# A minibinder on the helices and strand edge of a bacterial monooxygenase

The binder covered a helical stretch and a neighbouring strand edge of a bacterial antibiotic biosynthesis monooxygenase, a surface where hydrophobic side chains lay among several arginines and a lysine.

Target sequence: MIVEYIRYSIPEDGRDAFVDAYERAARALAASQHCLTYELSSCDEDPSQYVLRIEWDSSKGHLEGFRRSEHFRAFLPHIQPYVKAIAEMRHYTPTRVAGAGGGHASG

Starting minibinder, 84 residues: MLSAEELFSRLFDKVMYLVENDYDDDVYEEAEELADEIIEQGASIDDLAEFFKKRMDQKDANAVAFVIENFMSVDAYSFRKRLE

Structure prediction before any mutation:
């Protein structure tokens, strides 16, 4: 599993449109067998900042599976207008330090 | 048969078009074809990045790296680092 973070800086007048665009694009992420989770969050301290967090099953699943798929061709047009707003992109490999906190009741 | 340098130049033009304009399916496909030929020739990713670095504004580095990831077998972070 690999975790991708993409941070965007979005002007105030474009923020609603940006979230709407990602909601449409996220349908393609949801359809991909290689995408395990996705989440777009806004920064409370600076409302111009957004972070997309994606868990991929593997780097190969992301780069060769998703990027080469019909799902990516459905995803890209929604996001293309925002590529110049990308402020940071990074990939992380989870360590052994992970788990559910005490707030997660068994269910 | 185009040289690696000519392929780099043509790919650069297509990538910058995609960074600066709305999505264009024909430009995307042309970039794919150019990138596939660069890969087939075995050209160096370091040389490609150096070519781009000399011709681009550093403010565009994140966008360029994101777009390049679509076509090359190099993740955006790795390519971004080569542009620094």
């Amino acid at each position: 599993m690999i975790v991708e973070y993409i941070r965007y800086s979005i002007p105030e007048d474009g923020r609603d449109a940006f979230v709407d665009a990602y909601e449409r694009a996220a349908r393609a992420l949801a359809a991909s067998q290689h995408c395990l989770t996705y989440e777009l969050s806004s920064c409370d301290e600076d409302p111009s900042q957004y972070v997309l967090r994606i868990e991929w099953d593997s780097s190969k699943g992301h780069l060769e599976g998703f990027r080469r798929s019909e799902h990516f061709r459905a995803f890209l047009p929604h996001i293309q207008p925002y590529v110049k707003a990308i402020a940071e992109m990074r990939h992380y490999t989870p360590t052994r330090v992970a788990g559910a906190g005490g707030g997660h009741a068994s269910g | 048969m185009l040289s690696a340098e000519e392929l780099f130049s043509r790919l650069f033009d297509k990538v910058m078009y995609l960074v600066e304009n709305d999505y264009d399916d024909d430009v995307y496909e042309e970039a794919e074809e150019l990138a596939d030929e660069i890969i087939e020739q075995g050209a160096s990713i370091d040389d490609l990045a150096e070519f781009f670095k000399k011709r681009m504004d550093q403010k565009d580095a994140n966008a360029v790296a994101f777009v390049i990831e679509n076509f090359m077998s190099v993740d955006a972070y790795s390519f971004r680092k080569r542009l620094e």

All structures and outcomes here were computed, and none was measured by experiment. Each variant was built on the current lead, initially the starting design, and its substitutions were carried forward only if it took over as lead.

## Helices 4 and 5 and their partners

Compared with the starting design, the binder carrying Glu20 to Pro and Tyr77 to Asn showed essentially no change in predicted affinity. Position 20 only grazed target Lys84 either way. Tyr77 had packed against target Arg90 and hydrogen-bonded to it, and Asn did neither, so those contacts seemed dispensable.

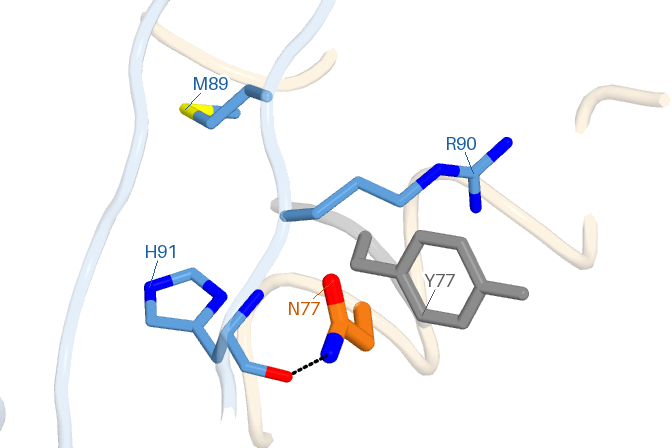
Binder Tyr77 to Asn near target Met89, Arg90 and His91, with the old side chain gray, the new one orange and target residues blue. Dashes in these pictures mark polar contacts in a single prediction; a bond that most other predictions lack is treated as absent in the text.

Glu69 to Phe with Asn70 to Val was predicted to come out far behind the current lead. Glu69 had formed a salt bridge with target Arg67, and Asn70 a hydrogen bond. Neither hydrophobic side chain could supply such bonds, but the variant could not be placed reliably on the target, leaving that explanation tentative.

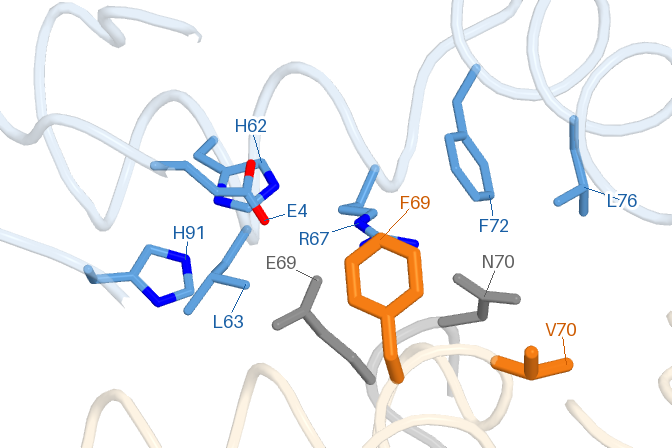
Glu69 to Phe and Asn70 to Val, laid onto the earlier pose, near target Leu63, Arg67 and Phe72.

For Phe66 to Ile with Ala76 to Gln, the computed call was no difference. Ile kept the ring's packing against target Val83, Ile86 and Met89, suggesting that this patch accepted another hydrophobic shape. Gln76 lost alanine's contact with target Met89.

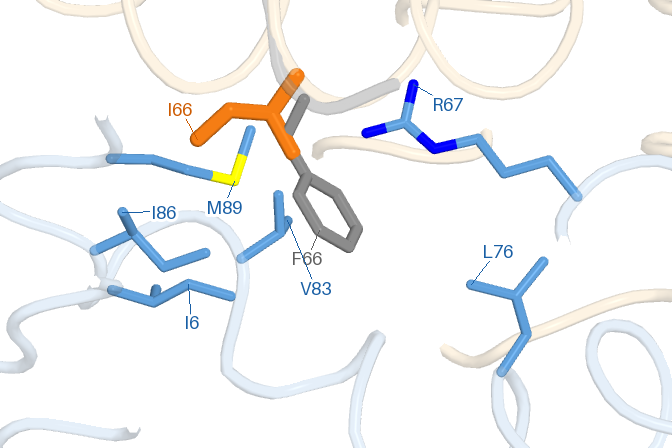
Phe66 to Ile near target Val83, Ile86 and Met89.

Asp60 to Leu with Asn70 to Gly appeared highly beneficial to predicted binding, and this variant became the current lead. Leu60 traded a salt bridge with target Lys84 for packing, which lysine's long aliphatic stem allows. Gly70 gave up contacts with target Arg67 and Phe72, but losing the side chain may have let helix 4 settle more comfortably. Neither substitution was tested alone.

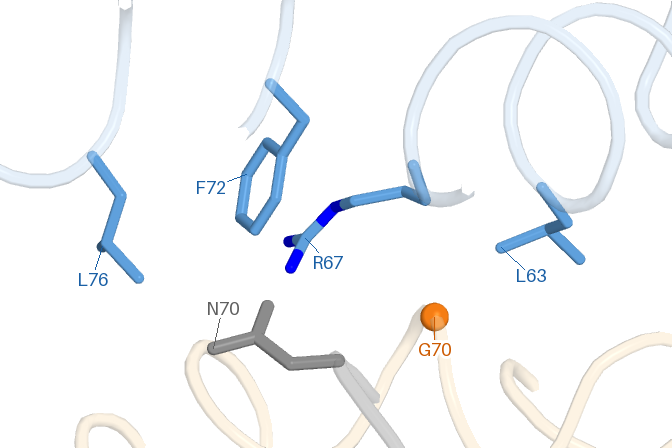
Asn70 to Gly near target Leu63, Arg67 and Phe72.

Glu20 to Lys with Glu69 to Ser was predicted to be strongly detrimental to binding relative to the current lead. Position 20 went from marginal contact to nothing steady. Ser69 hydrogen-bonded to target Arg67 but lost glutamate's salt bridge, along with its contacts to target Leu63 and His91, which seemed the likelier cost.

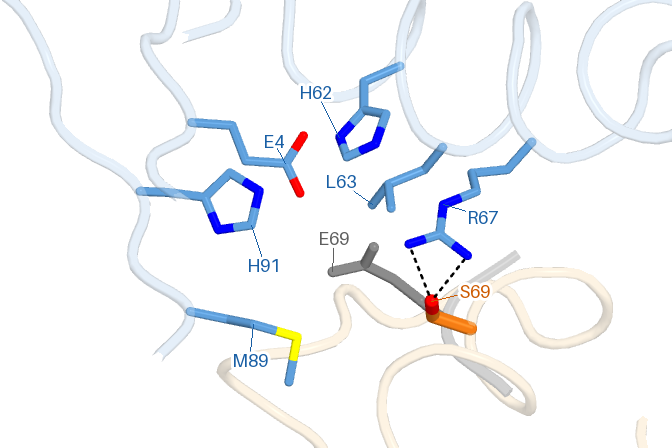
Glu69 to Ser near target Leu63, Arg67 and His91.

Against the current lead, the binder carrying Glu29 to Lys and Phe66 to Lys lost predicted affinity. Lys29 put a like charge beside target Arg73 in place of a salt bridge. Lys66 paired with target Glu4, but brought a charge into a hydrophobic patch and lost the ring's contacts with target Ile6 and Ile79. Either change could have hurt.

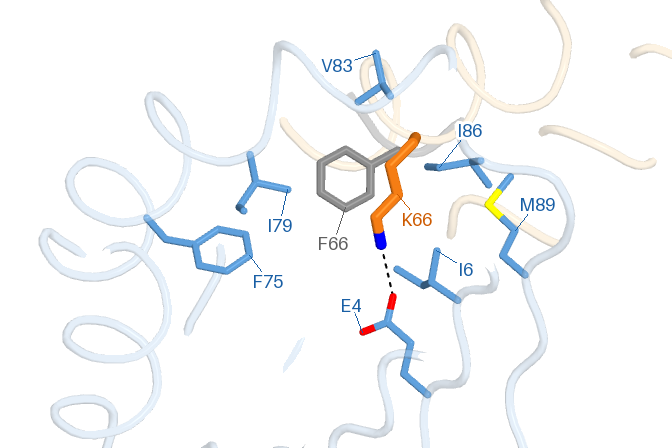
Phe66 to Lys near target Glu4, Val83, Ile86 and Met89.

Asn62 to Leu with Tyr77 to Ser was expected to fall behind the current lead. Asn62 had hydrogen-bonded to the backbone of target Ile86 and Ala87, whereas Leu could only pack there. Ser77 lost tyrosine's contacts around target His62. Since Asn had earlier been tolerated at 77, the lost backbone bonds were the stronger suspect.

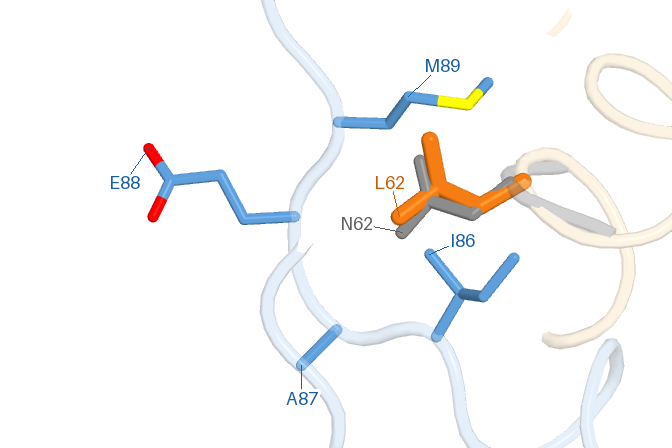
Asn62 to Leu near target Ile86, Ala87 and Glu88.

## Around the end of helix 1 and across to helix 4

Asn21 to Glu with Asp22 to Lys appeared beneficial to modelled binding, and both passed into the current lead. Position 21 lost a backbone hydrogen bond to target Gln80, which both new residues merely brushed. Farther away, binder Arg80 and Glu84 lost a repulsion and a salt bridge, respectively, with target Arg90. The contacts did not clearly explain the gain.

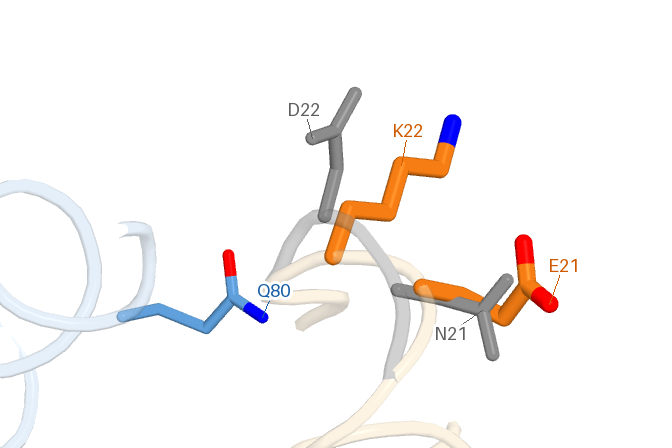
Asn21 to Glu and Asp22 to Lys near target Gln80.

Val67 to Tyr with Phe71 to Asn was predicted to bind less well than the current lead. Tyr67 reached target Leu76 and Val83, which valine had not, while position 71 lost its backbone hydrogen bond to target Arg68. That loss, or tyrosine's bulk, may have outweighed the added packing.

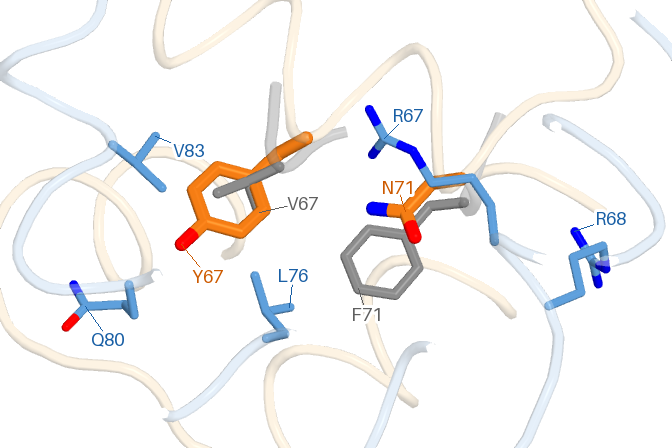
Val67 to Tyr and Phe71 to Asn near target Arg68, Leu76 and Val83.

Compared with the current lead, the binder carrying Val19 to Gln and Ala76 to Tyr showed a large loss of predicted affinity. Val19 had packed against target Lys84 and made a backbone hydrogen bond to target Gln80; Gln made only a backbone bond to the lysine. Tyr76 still lay against target Met89, so the lost valine contacts offered the more visible explanation.

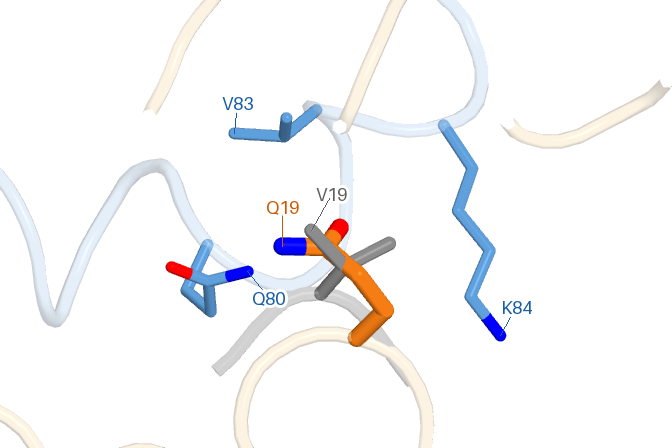
Val19 to Gln near target Gln80, Val83 and Lys84.

Glu21 to Tyr with Leu60 to Tyr was expected to come out about level with the current lead. Position 21 stayed peripheral, and Tyr60 rested on target Lys84 as leucine had, suggesting that either side chain could cover the lysine.

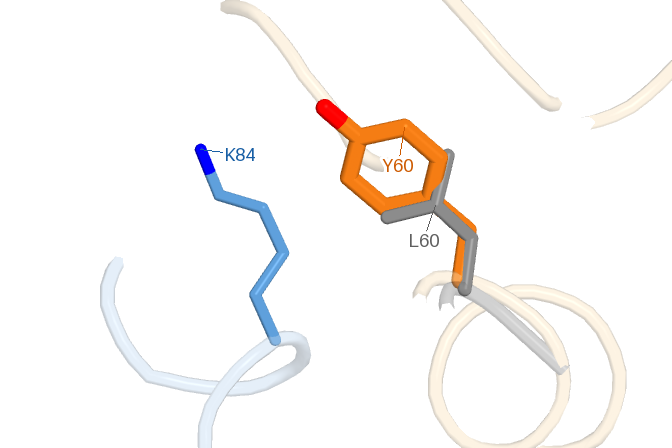
Leu60 to Tyr near target Lys84.

For Tyr23 to Phe with Tyr28 to Ile, the computed call was far worse. Without its hydroxyl, residue 23 lost the hydrogen bond to target Arg73, and its packing shifted from target Pro77 to Val83. Ile28 still met the arginine but no longer reached target Phe72 or Leu76. Both losses plausibly contributed.

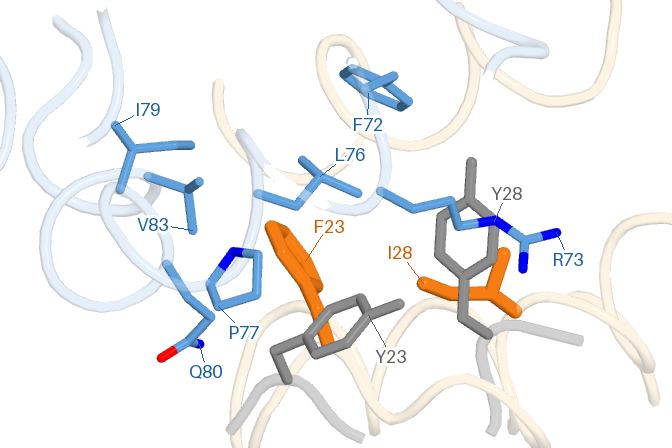
Tyr23 to Phe and Tyr28 to Ile near target Phe72, Arg73, Leu76 and Pro77.

Lys22 to Arg with Asp36 to Glu appeared inconsequential for predicted binding. Both preserved charge, and position 22 still only skimmed target Gln80. Glu36 lost aspartate's salt bridge to target Arg68, perhaps offset by a new hydrogen bond from binder Ser73 to that arginine.

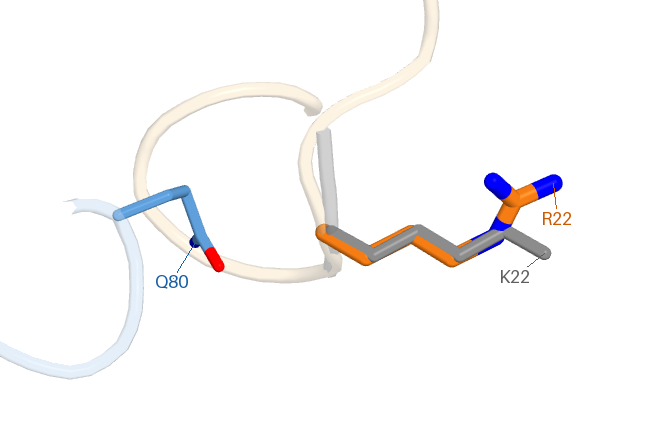
Lys22 to Arg near target Gln80.

## Helix 4 and the turn into helix 5

Val67 to Met, Asp75 to Pro and Tyr77 to Glu were together predicted to benefit binding, and all three joined the current lead. Each replaced a glancing contact: flexible Met67 packed against target Leu76 and Val83, Pro75 met target Leu63, and Glu77 formed a salt bridge with target Arg90. Each suited its partner chemically, but their contributions could not be separated.

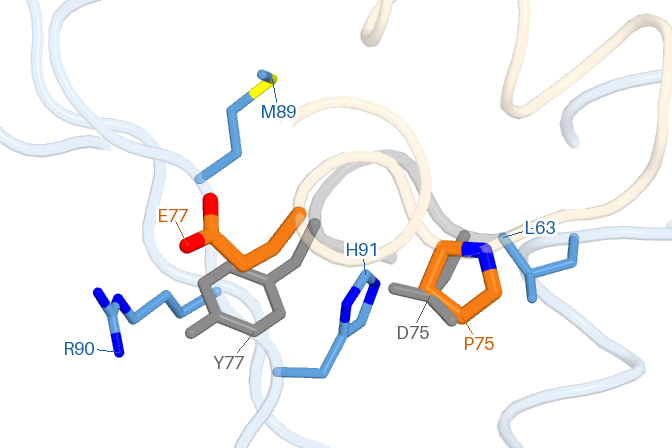
Tyr77 to Glu and Asp75 to Pro near target Leu63, Met89 and Arg90.

Relative to the current lead, the binder carrying Gly70 to Ala and Glu77 to Tyr showed lower predicted affinity. Ala70 touched target Phe72 but lost glycine's backbone hydrogen bond to target Arg68, consistent with there being little room for a side chain. Tyr77 gave up the salt bridge to target Arg90, an equally plausible cost.

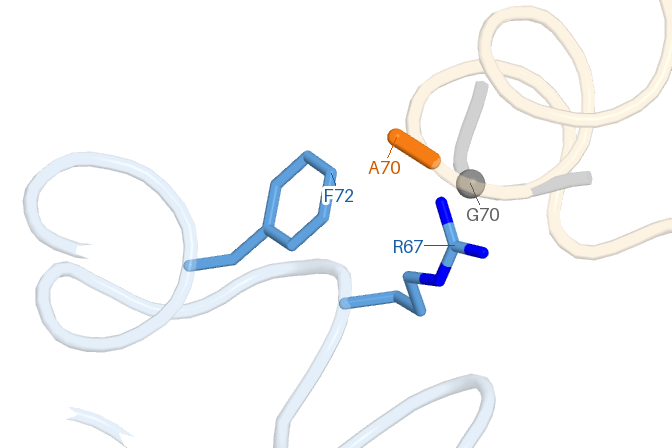
Gly70 to Ala near target Arg67 and Phe72.

Glu20 to Asp, Phe66 to Ile and Glu69 to Arg were together expected to land far behind the current lead. Asp20 gained a salt bridge to target Lys84, while Ile66 retained only target Met89 among the ring's partners. Arg69 paired with target Glu4 but abandoned target Arg67. Since Ile66 had been tolerated in an earlier background, the charge reversal seemed the likelier cause.

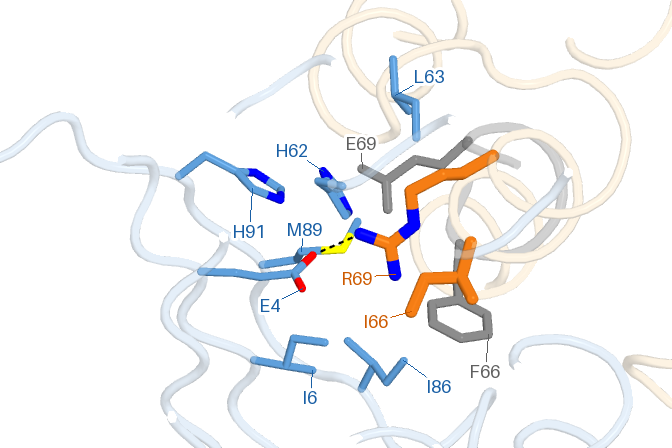
Phe66 to Ile and Glu69 to Arg near target Glu4, His62, Leu63 and Met89.

## The whole interface

The best design, predicted to bind far better than the start, carried Asn21 to Glu, Asp22 to Lys, Asp60 to Leu, Val67 to Met, Asn70 to Gly, Asp75 to Pro and Tyr77 to Glu.

Final sequence: MLSAEELFSRLFDKVMYLVEEKYDDDVYEEAEELADEIIEQGASIDDLAEFFKKRMDQKLANAVAFMIEGFMSVPAESFRKRLE

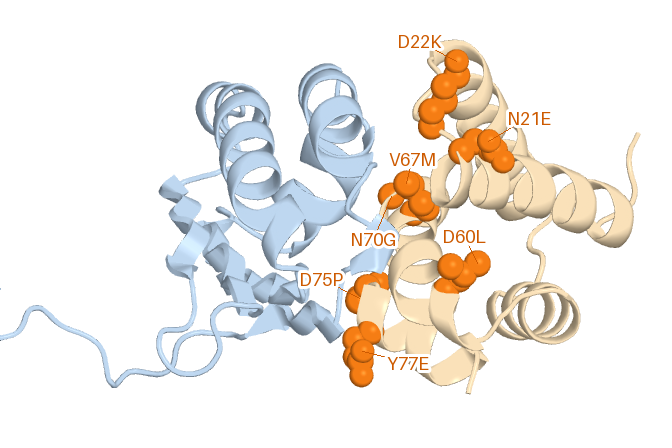
The final complex, with the target pale blue, the binder pale orange and side chains that differ from the start as orange spheres.

Because substitutions always came in groups, preferences at single positions remained inferences. On helix 4, the predictions favored hydrophobic side chains at 66 and 67 over target Leu76, Val83, Ile86 and Met89. Around these they favored Asn62 against the target's exposed backbone, Glu69 against target Arg67, glycine at 70, and Leu or Tyr at 60 against target Lys84. Elsewhere they favored keeping Val19, Tyr23 and Tyr28 on the target's helical surface, with Pro75 on target Leu63 and acidic residues facing target Arg73 and Arg90.

The predictions argued against lysine at 29 and 66 together, any of the side chains tried at 70, and trading hydrogen bonds for packing at 23 or 62. Most consistently, they disfavored replacing Glu69, as every variant that did so fell far behind.